# Side-chain swaps in a nanobody against a Sphingomonadaceae DUF4164 family protein

Target, a DUF4164 family protein from Sphingomonadaceae, or possibly one domain of it: MSEDRLILAIGRLERALSRVEAAAARPAEQSRGDESEAALQSLSERHDKLKRQVESAIGALDQLIAKG

Starting nanobody binder, numbered sequentially along the chain: EVQLVESGGGLVQTGDSLRLSCAASGSISGIQFMAWFRQAPGKQRELVARVTSGGRTDYADFAKVRFTISRDTAKQTVYLQMSSLRPEDTAVYYCAVVRGDSLYWGQGTQVTVSS

Modelled complex:
Amino acid sequence: MSEDRLILAIGRLERALSRVEAAAARPAEQSRGDESEAALQSLSERHDKLKRQVESAIGALDQLIAKG
Amino acid sequence: EVQLVESGGGLVQTGDSLRLSCAASGSISGIQFMAWFRQAPGKQRELVARVTSGGRTDYADFAKVRFTISRDTAKQTVYLQMSSLRPEDTAVYYCAVVRGDSLYWGQGTQVTVSS
Repeated sequence: MSEDRLILAIGRLERALSRVEAAAARPAEQSRGDESEAALQSLSERHDKLKRQVESAIGALDQLIAKG
Repeated sequence: EVQLVESGGGLVQTGDSLRLSCAASGSISGIQFMAWFRQAPGKQRELVARVTSGGRTDYADFAKVRFTISRDTAKQTVYLQMSSLRPEDTAVYYCAVVRGDSLYWGQGTQVTVSS
């Protein structure tokens, strides 16, 4: 039972990550120029960091499931 | 509700390959991921691999080189291609699906690898 709850928590994290990735893909409304390029780079870097953090949390949950 | 049916298990020899299938039916929109777990006798159930709705895959360390998870969205089926099988891969393999706040398990399919 606690294993099932951990698996479901991974599902919620994957759903949240999908939403973040979709938001990162939408800066098309920004206009051209240096401002647009810098903003895209900064957003991409923050989203990459968030993805790594979520993946680490999922890994920790997988380890708990294996020990459980 | 989601119903899962695994198939493709059996008795094979060391070094053989085997492909497991898990067909999903019922209310299958909104799946966050599909996964394979396995449980050997006397051991805890462990992740083998998962694939998300966006196509990202994760593998346990023992599976990274020898196993491949894939998904056929048109058939709502997930596969586990297992290669270079070893006796330690002997287990019941379970399909799992997370949809919304619900977790669904298949009945399991036995894989036995003889030396």

All structures and effects described here were computed, not measured, and real binding may differ.

## Asn52, Glu58, Ala100 and Lys103

The binder received asparagine in place of Thr52, glutamate in place of Asp58, alanine in place of Gly100 and lysine in place of Leu103. The starting design, which served as the reference, could not be placed reliably on the target, so its contacts were unknown. Predicted affinity decreased. The variant's placement was also uncertain, leaving no structural explanation.

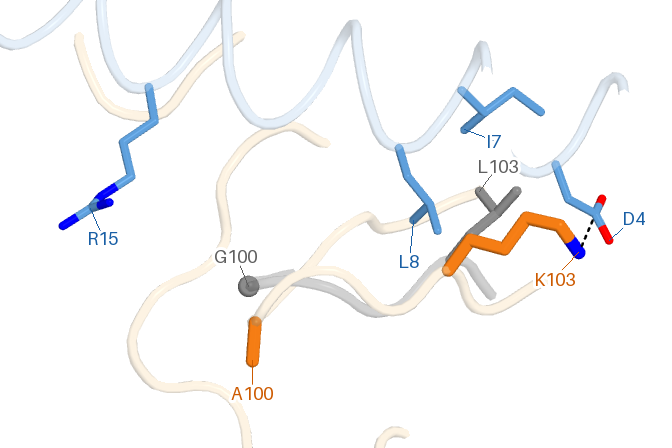
Binder swaps to Lys103 and Ala100 with target Asp4, Ile7, Leu8 and Arg15 (old side chains gray, new ones orange, target residues blue). Dashes in these pictures mark polar contacts in a single prediction; some don't hold up in repeat predictions, and the text doesn't count them.

## Ser30, His32, Pro98 and Ser99

This variant carried serine in place of Gly30 and histidine in place of Gln32 in CDR1, with proline in place of Val98 and serine in place of Arg99 in CDR3. None of the originals had known partners. Modelled binding went down. Proline restricts the backbone, but no dependable pose showed whether that mattered.

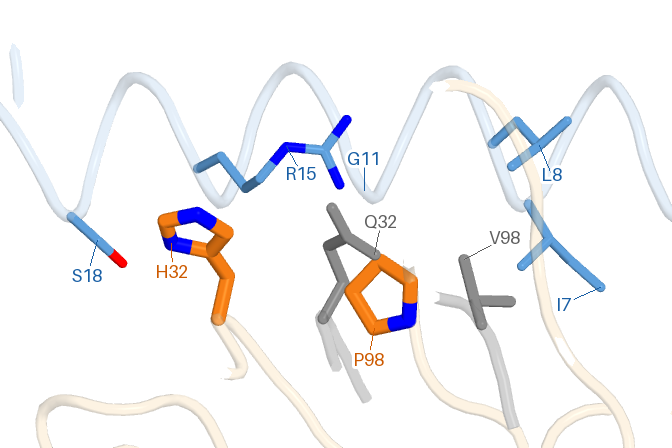
Binder swaps to His32 and Pro98 with target Ile7, Leu8, Gly11, Arg15 and Ser18.

## His32, Ser99 and Pro100

Histidine in place of Gln32 and serine in place of Arg99 were next combined with proline in place of Gly100, again at binder positions without established contacts. The computed effect on binding was unfavorable. The complex remained too uncertain to suggest why.

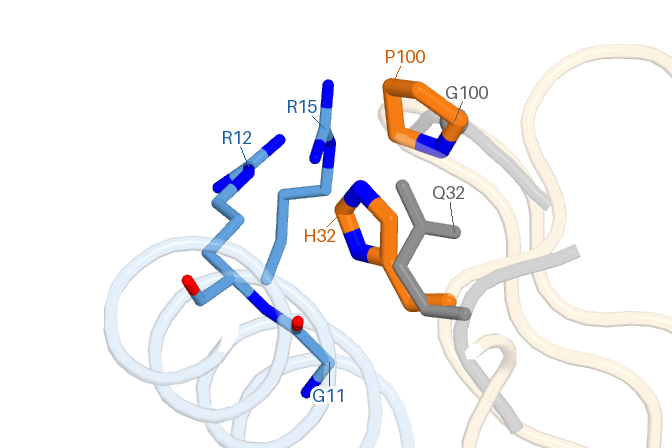
Binder swaps to His32 and Pro100 with target Gly11, Arg12 and Arg15.

## Asp32, Ser52 and Thr56

Aspartate in place of Gln32, serine in place of Thr52 and threonine in place of Arg56 shortened three binder side chains whose partners were unknown. Affinity was predicted to fall below that of the reference. The binder had become more negative, but no trustworthy contacts linked charge to the result.

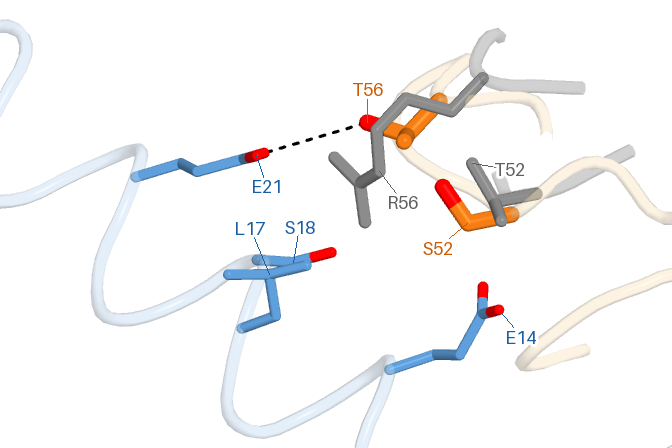
Binder swaps to Thr56 and Ser52 with target Glu14, Leu17, Ser18 and Glu21.

## Glu32 and Gly102

The binder took glutamate in place of Gln32 and glycine in place of Ser102, neither of which had a defined contact. In the model, binding went down. The added charge and potentially looser CDR3 produced no convincing pose, so the cause stayed open.

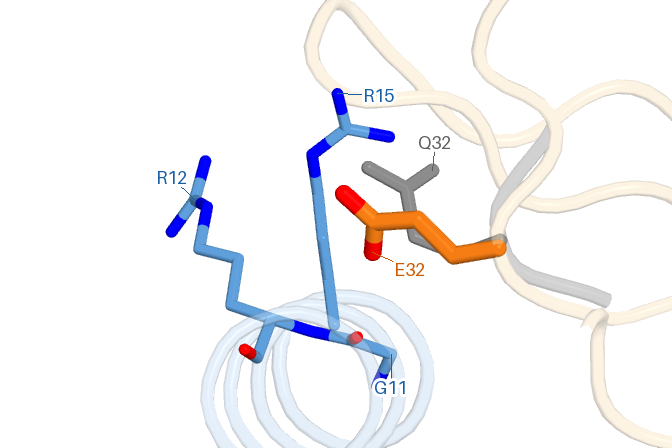
The binder swap to Glu32 with target Gly11, Arg12 and Arg15.

## Met33, Met98 and Tyr101

Methionine in place of both Phe33 and Val98 accompanied tyrosine in place of Asp101. What these binder residues had touched was unresolved. The swaps were predicted to be unfavorable for binding, and no credible interface emerged to account for it.

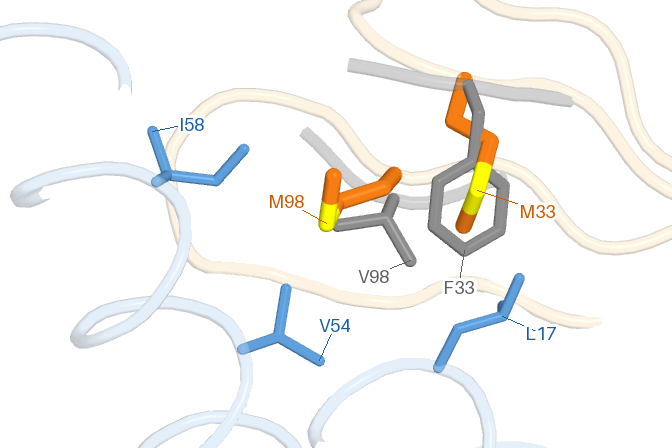
Binder swaps to Met33 and Met98 with target Leu17, Val54 and Ile58, the old binder laid onto the new pose.

## Ile50, Asp102 and Ala103

This variant had isoleucine in place of Arg50, aspartate in place of Ser102 and alanine in place of Leu103, all binder sites without assigned partners. Computed affinity decreased relative to the reference. With neither complex well defined, the loss of positive charge could not be weighed against the other changes.

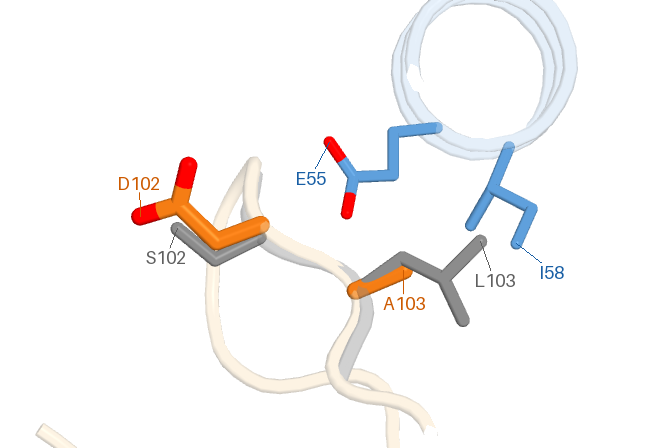
Binder swaps to Ala103 and Asp102 with target Glu55 and Ile58, the old binder laid onto the new pose.

## Asn50, Lys52 and Tyr56

The binder's CDR2, whose contacts were undetermined, received asparagine in place of Arg50, lysine in place of Thr52 and tyrosine in place of Arg56. Binding was expected to go down. Exchanging two arginines for a lysine elsewhere in the loop gave no interpretable pose.

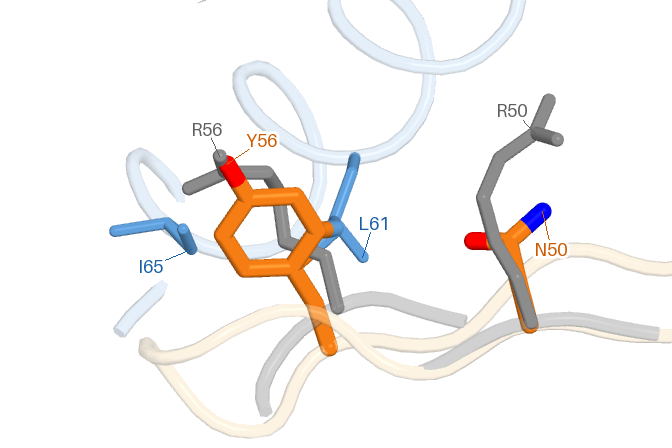
Binder swaps to Tyr56 and Asn50 with target Leu61 and Ile65, the old binder laid onto the new pose.

## Trp33, Glu58, Asp102 and Ile103

The binder was given tryptophan in place of Phe33, glutamate in place of Asp58, aspartate in place of Ser102 and isoleucine in place of Leu103. No contacts were known for the originals. The modelled effect on binding was unfavorable. Three swaps kept their chemical class, but the uncertain structure could neither implicate nor clear them.

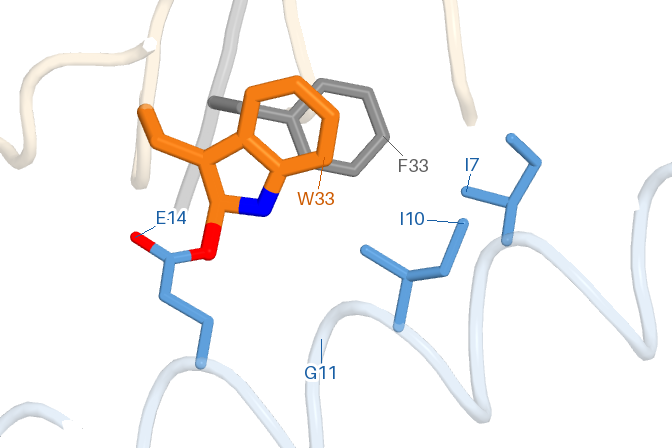
The binder swap to Trp33 with target Ile7, Ile10, Gly11 and Glu14.

## Val50 and Lys52

Valine in place of Arg50 and lysine in place of Thr52 moved a positive charge between two binder positions with no identified partners. Predicted affinity was lower than for the reference. The position of the variant on the target was doubtful, and so was the cause.

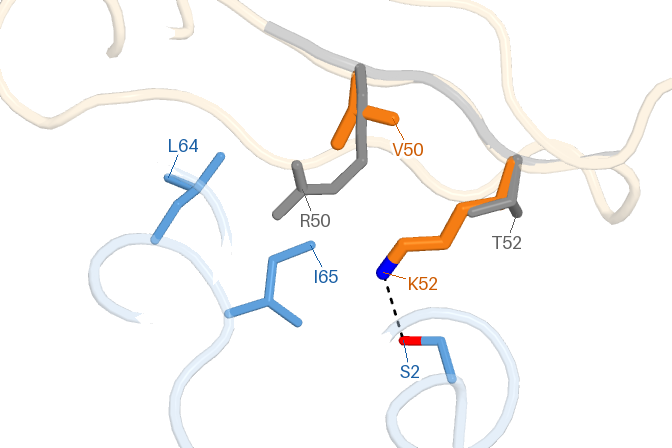
Binder swaps to Val50 and Lys52 with target Ser2, Leu64 and Ile65, the old binder laid onto the new pose.

## Val52 and Ile58

Valine in place of Thr52 and isoleucine in place of Asp58 made the binder's CDR2 more hydrophobic at two sites lacking known contacts. Predicted binding went up, and this variant became the reference.

A defined pose now appeared. Binder Val52 rested against target Glu14, while binder Ile58 grazed target Glu14 and Asp62. Removing a carboxylate beside these two acids may have relieved repulsion, and valine could lie along the carbon portion of the glutamate. The two contributions could not be separated.

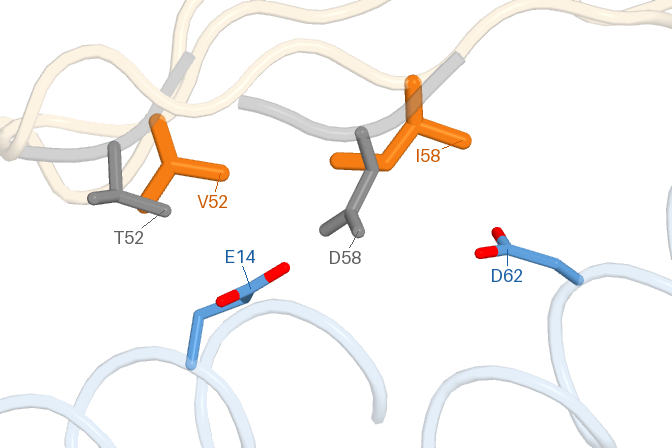
Binder swaps to Ile58 and Val52 with target Glu14 and Asp62.

## Trp50 and Lys56

The new reference received tryptophan in place of Arg50 and lysine in place of Arg56. Binder Arg50 had formed salt bridges with target Glu14 and Asp62, and binder Arg56 with Glu14. The computed effect on binding was strongly unfavorable.

The pose was no longer reliable. Tryptophan cannot form salt bridges, and lysine keeps the charge but lacks arginine's broad hydrogen-bonding group. Either swap could have weakened the hold on the acidic patch.

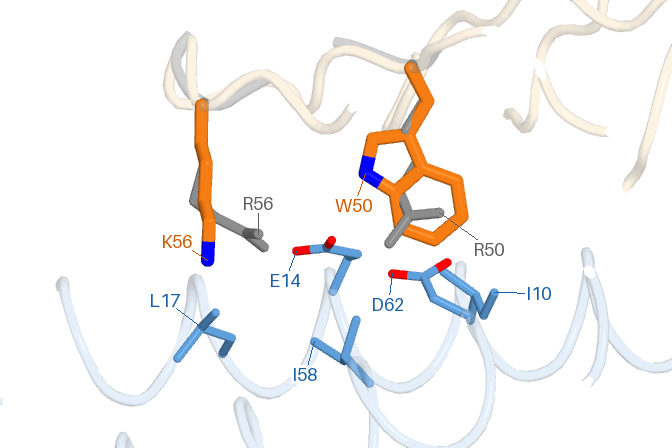
Binder swaps to Trp50 and Lys56 with target Ile10, Glu14, Leu17, Ile58 and Asp62, the variant laid onto the reference's pose.

## Met33, Glu56 and His101

This variant carried methionine in place of Phe33, glutamate in place of Arg56 and histidine in place of Asp101. Binder Phe33 had lain against target Ile7, Ile10 and Gly11, while binder Arg56 and Asp101 had paired with target Glu14 and Arg15, respectively. Predicted affinity decreased sharply.

No dependable contacts remained. The swaps removed an aromatic ring and two complementary charges, and binder Glu56 might also have repelled target Glu14.

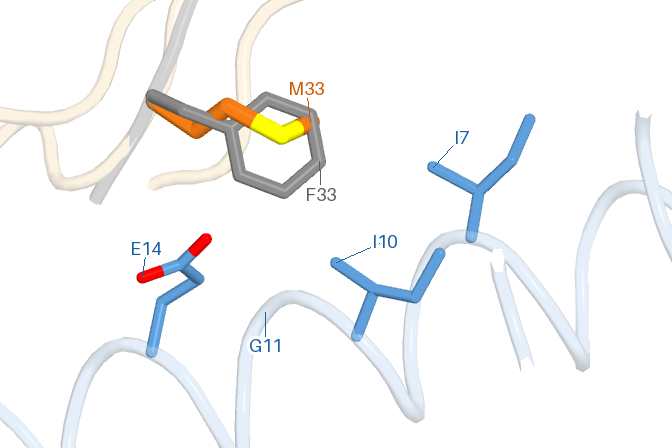
The binder swap to Met33 with target Ile7, Ile10, Gly11 and Glu14, the variant laid onto the reference's pose.

## His32, Thr56 and Pro100

The binder took histidine in place of Gln32, threonine in place of Arg56 and proline in place of Gly100. Target Arg15 had touched binder Gln32 and hydrogen-bonded to the backbone of binder Gly100, and binder Arg56 had bridged to target Glu14. Modelled binding went down steeply.

The placement became uncertain. Threonine could not supply the salt bridge, and proline may have distorted CDR3, though neither was tested alone.

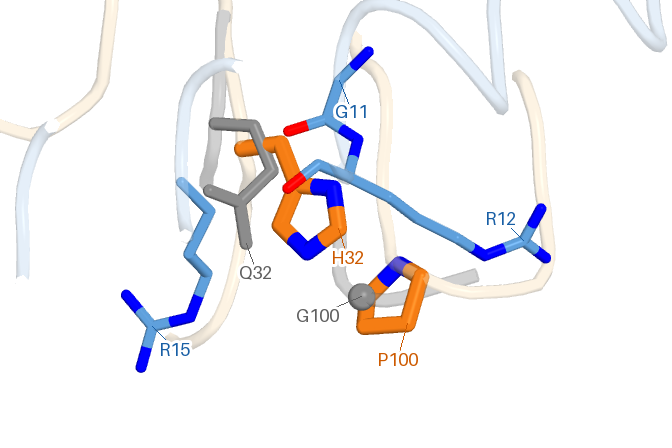
Binder swaps to His32 and Pro100 with target Gly11, Arg12 and Arg15.

## Leu33, Thr52, Arg102 and Tyr103

Leucine in place of Phe33 and threonine in place of Val52 were combined with arginine in place of Ser102 and tyrosine in place of Leu103. On the target, the binder's Phe33 had contacted Ile7, Ile10 and Gly11, and its Val52 had met Glu14. Binder Ser102 had brushed target Leu8, and binder Leu103 had covered target Asp4, Ile7 and Leu8. The predicted effect on binding was highly unfavorable.

The variant had no well-supported pose. Reshaping both side chains that met target Ile7 may have spoiled the hydrophobic fit, although the other swaps could have contributed.

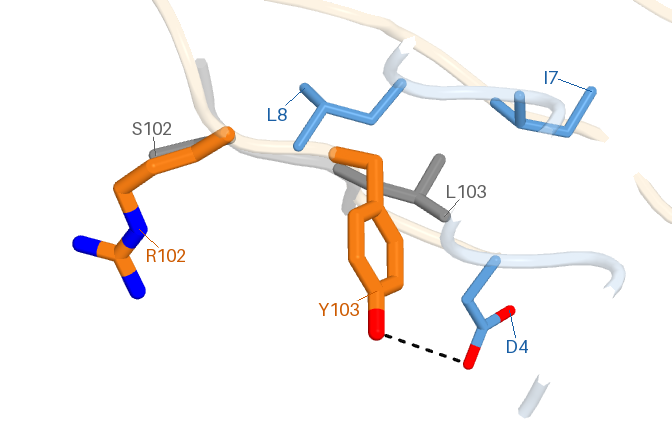
Binder swaps to Tyr103 and Arg102 with target Asp4, Ile7 and Leu8.

## Asn53, Met58 and Leu101

The binder received asparagine in place of Ser53, methionine in place of Ile58 and leucine in place of Asp101. Its Ser53 had no persistent partner, its Ile58 lightly touched target Glu14 and Asp62, and its Asp101 formed a salt bridge with target Arg15. Computed affinity fell far below that of the reference.

The interface could no longer be defined. Loss of the salt bridge was a plausible cause, since both variants that replaced Asp101 in this reference fared poorly, but each carried other swaps.

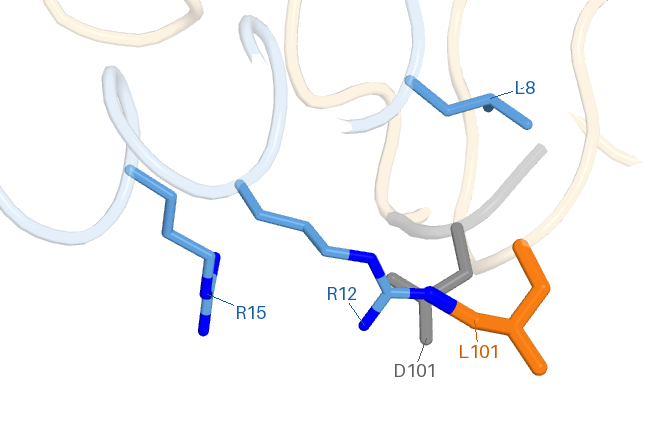
The binder swap to Leu101 with target Leu8, Arg12 and Arg15.

## Ile32, Ser54, His58 and Arg100

This variant had isoleucine in place of Gln32, serine in place of Gly54, histidine in place of Ile58 and arginine in place of Gly100. Binder Gln32 and the Gly100 backbone had engaged target Arg15, binder Ile58 had skimmed target Glu14 and Asp62, and binder Gly54 had no lasting contact. Binding was predicted to go up, making this the reference.

Binder Ile32 contacted target Gly11 as well as Arg15, and binder His58 lay against target Asp62 and hydrogen-bonded to it. Binder Ser54 just reached target Ser18, while the unchanged Arg56 gained packing with target Leu17 and a salt bridge with target Glu21. Together these additions may have outweighed the lost backbone hydrogen bond, as binder Arg100 made no stable contact.

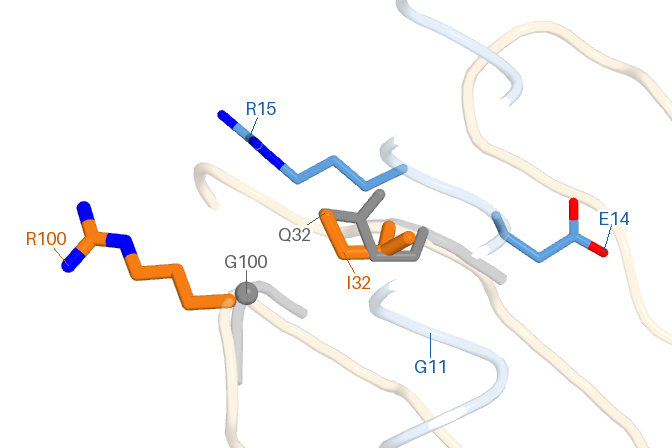
Binder swaps to Ile32 and Arg100 with target Gly11, Glu14 and Arg15.

## Asp29, Glu34 and Ile58

The binder was given aspartate in place of Ser29, glutamate in place of Met34 and isoleucine in place of His58. Only His58 had consistently touched the target, through packing and a hydrogen bond with target Asp62. The modelled effect on binding was favorable, and the swaps were kept.

Binder Ile58 retained the packing without the hydrogen bond, and neither new acid made steady contact. In the binder's framework, Phe37 gained contacts with target Glu3 and Ile65, and Arg45 with target Glu3, while CDR2 Arg56 lost target Leu17 and Glu21. This suggested a shift toward the framework, but the contacts did not reveal which swap was responsible.

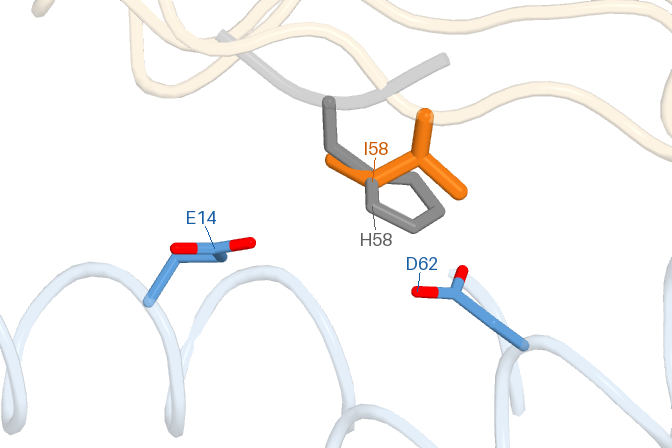
The binder swap to Ile58 with target Glu14 and Asp62.

## The resulting design and what the target favors

The last variant was the best overall, with predicted binding far better than at the start and an interface modelled with moderate confidence. It carried Asp29, Ile32, Glu34, Val52, Ser54, Ile58 and Arg100.

Final binder: EVQLVESGGGLVQTGDSLRLSCAASGSIDGIIFEAWFRQAPGKQRELVARVVSSGRTIYADFAKVRFTISRDTAKQTVYLQMSSLRPEDTAVYYCAVVRRDSLYWGQGTQVTVSS

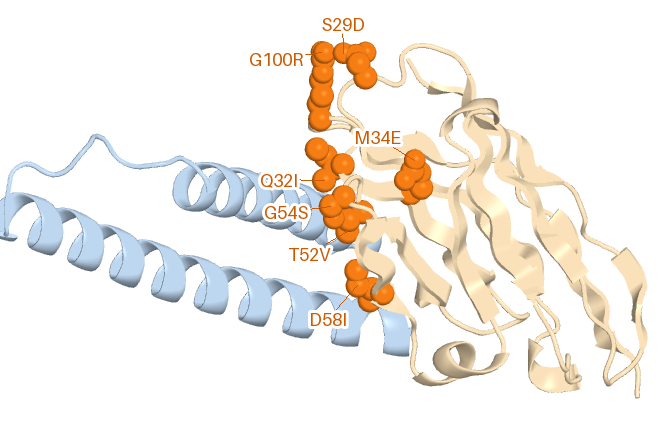
The final complex, with the target pale blue, the binder pale orange and side chains differing from the start as orange spheres.

The predictions favored complementary charges around a hydrophobic patch on a largely helical site. On the binder, this meant arginine at 50 for target Glu14 and Asp62, arginine at 56 for Glu14, and aspartate at 101 for Arg15. Nonpolar binder residues supplied the packing: Phe33 on target Ile7, Ile10 and Gly11, Leu103 on Asp4, Ile7 and Leu8, and Ile32 on Gly11 and Arg15. Beside the target's acids, the models favored valine at binder position 52 and isoleucine or histidine at 58.

The framework, never varied, completed the modelled interface. Binder Phe37 met target Glu3, Ile7 and Ile65, and binder Arg45 bridged to target Glu3 and Asp4. Binder Leu47 packed against target Ile65 and Ala66, with a backbone hydrogen bond to the former. Binder Trp105 hydrogen-bonded to target Asp4 and covered Ile7, and binder Gln44 touched target Gly68.

The predictions argued against acids at binder positions 56 and 58, proline at 100, and replacing Arg50, Arg56, Asp101, Phe33 or Leu103. Because every variant combined swaps, these preferences remained inferences about each position.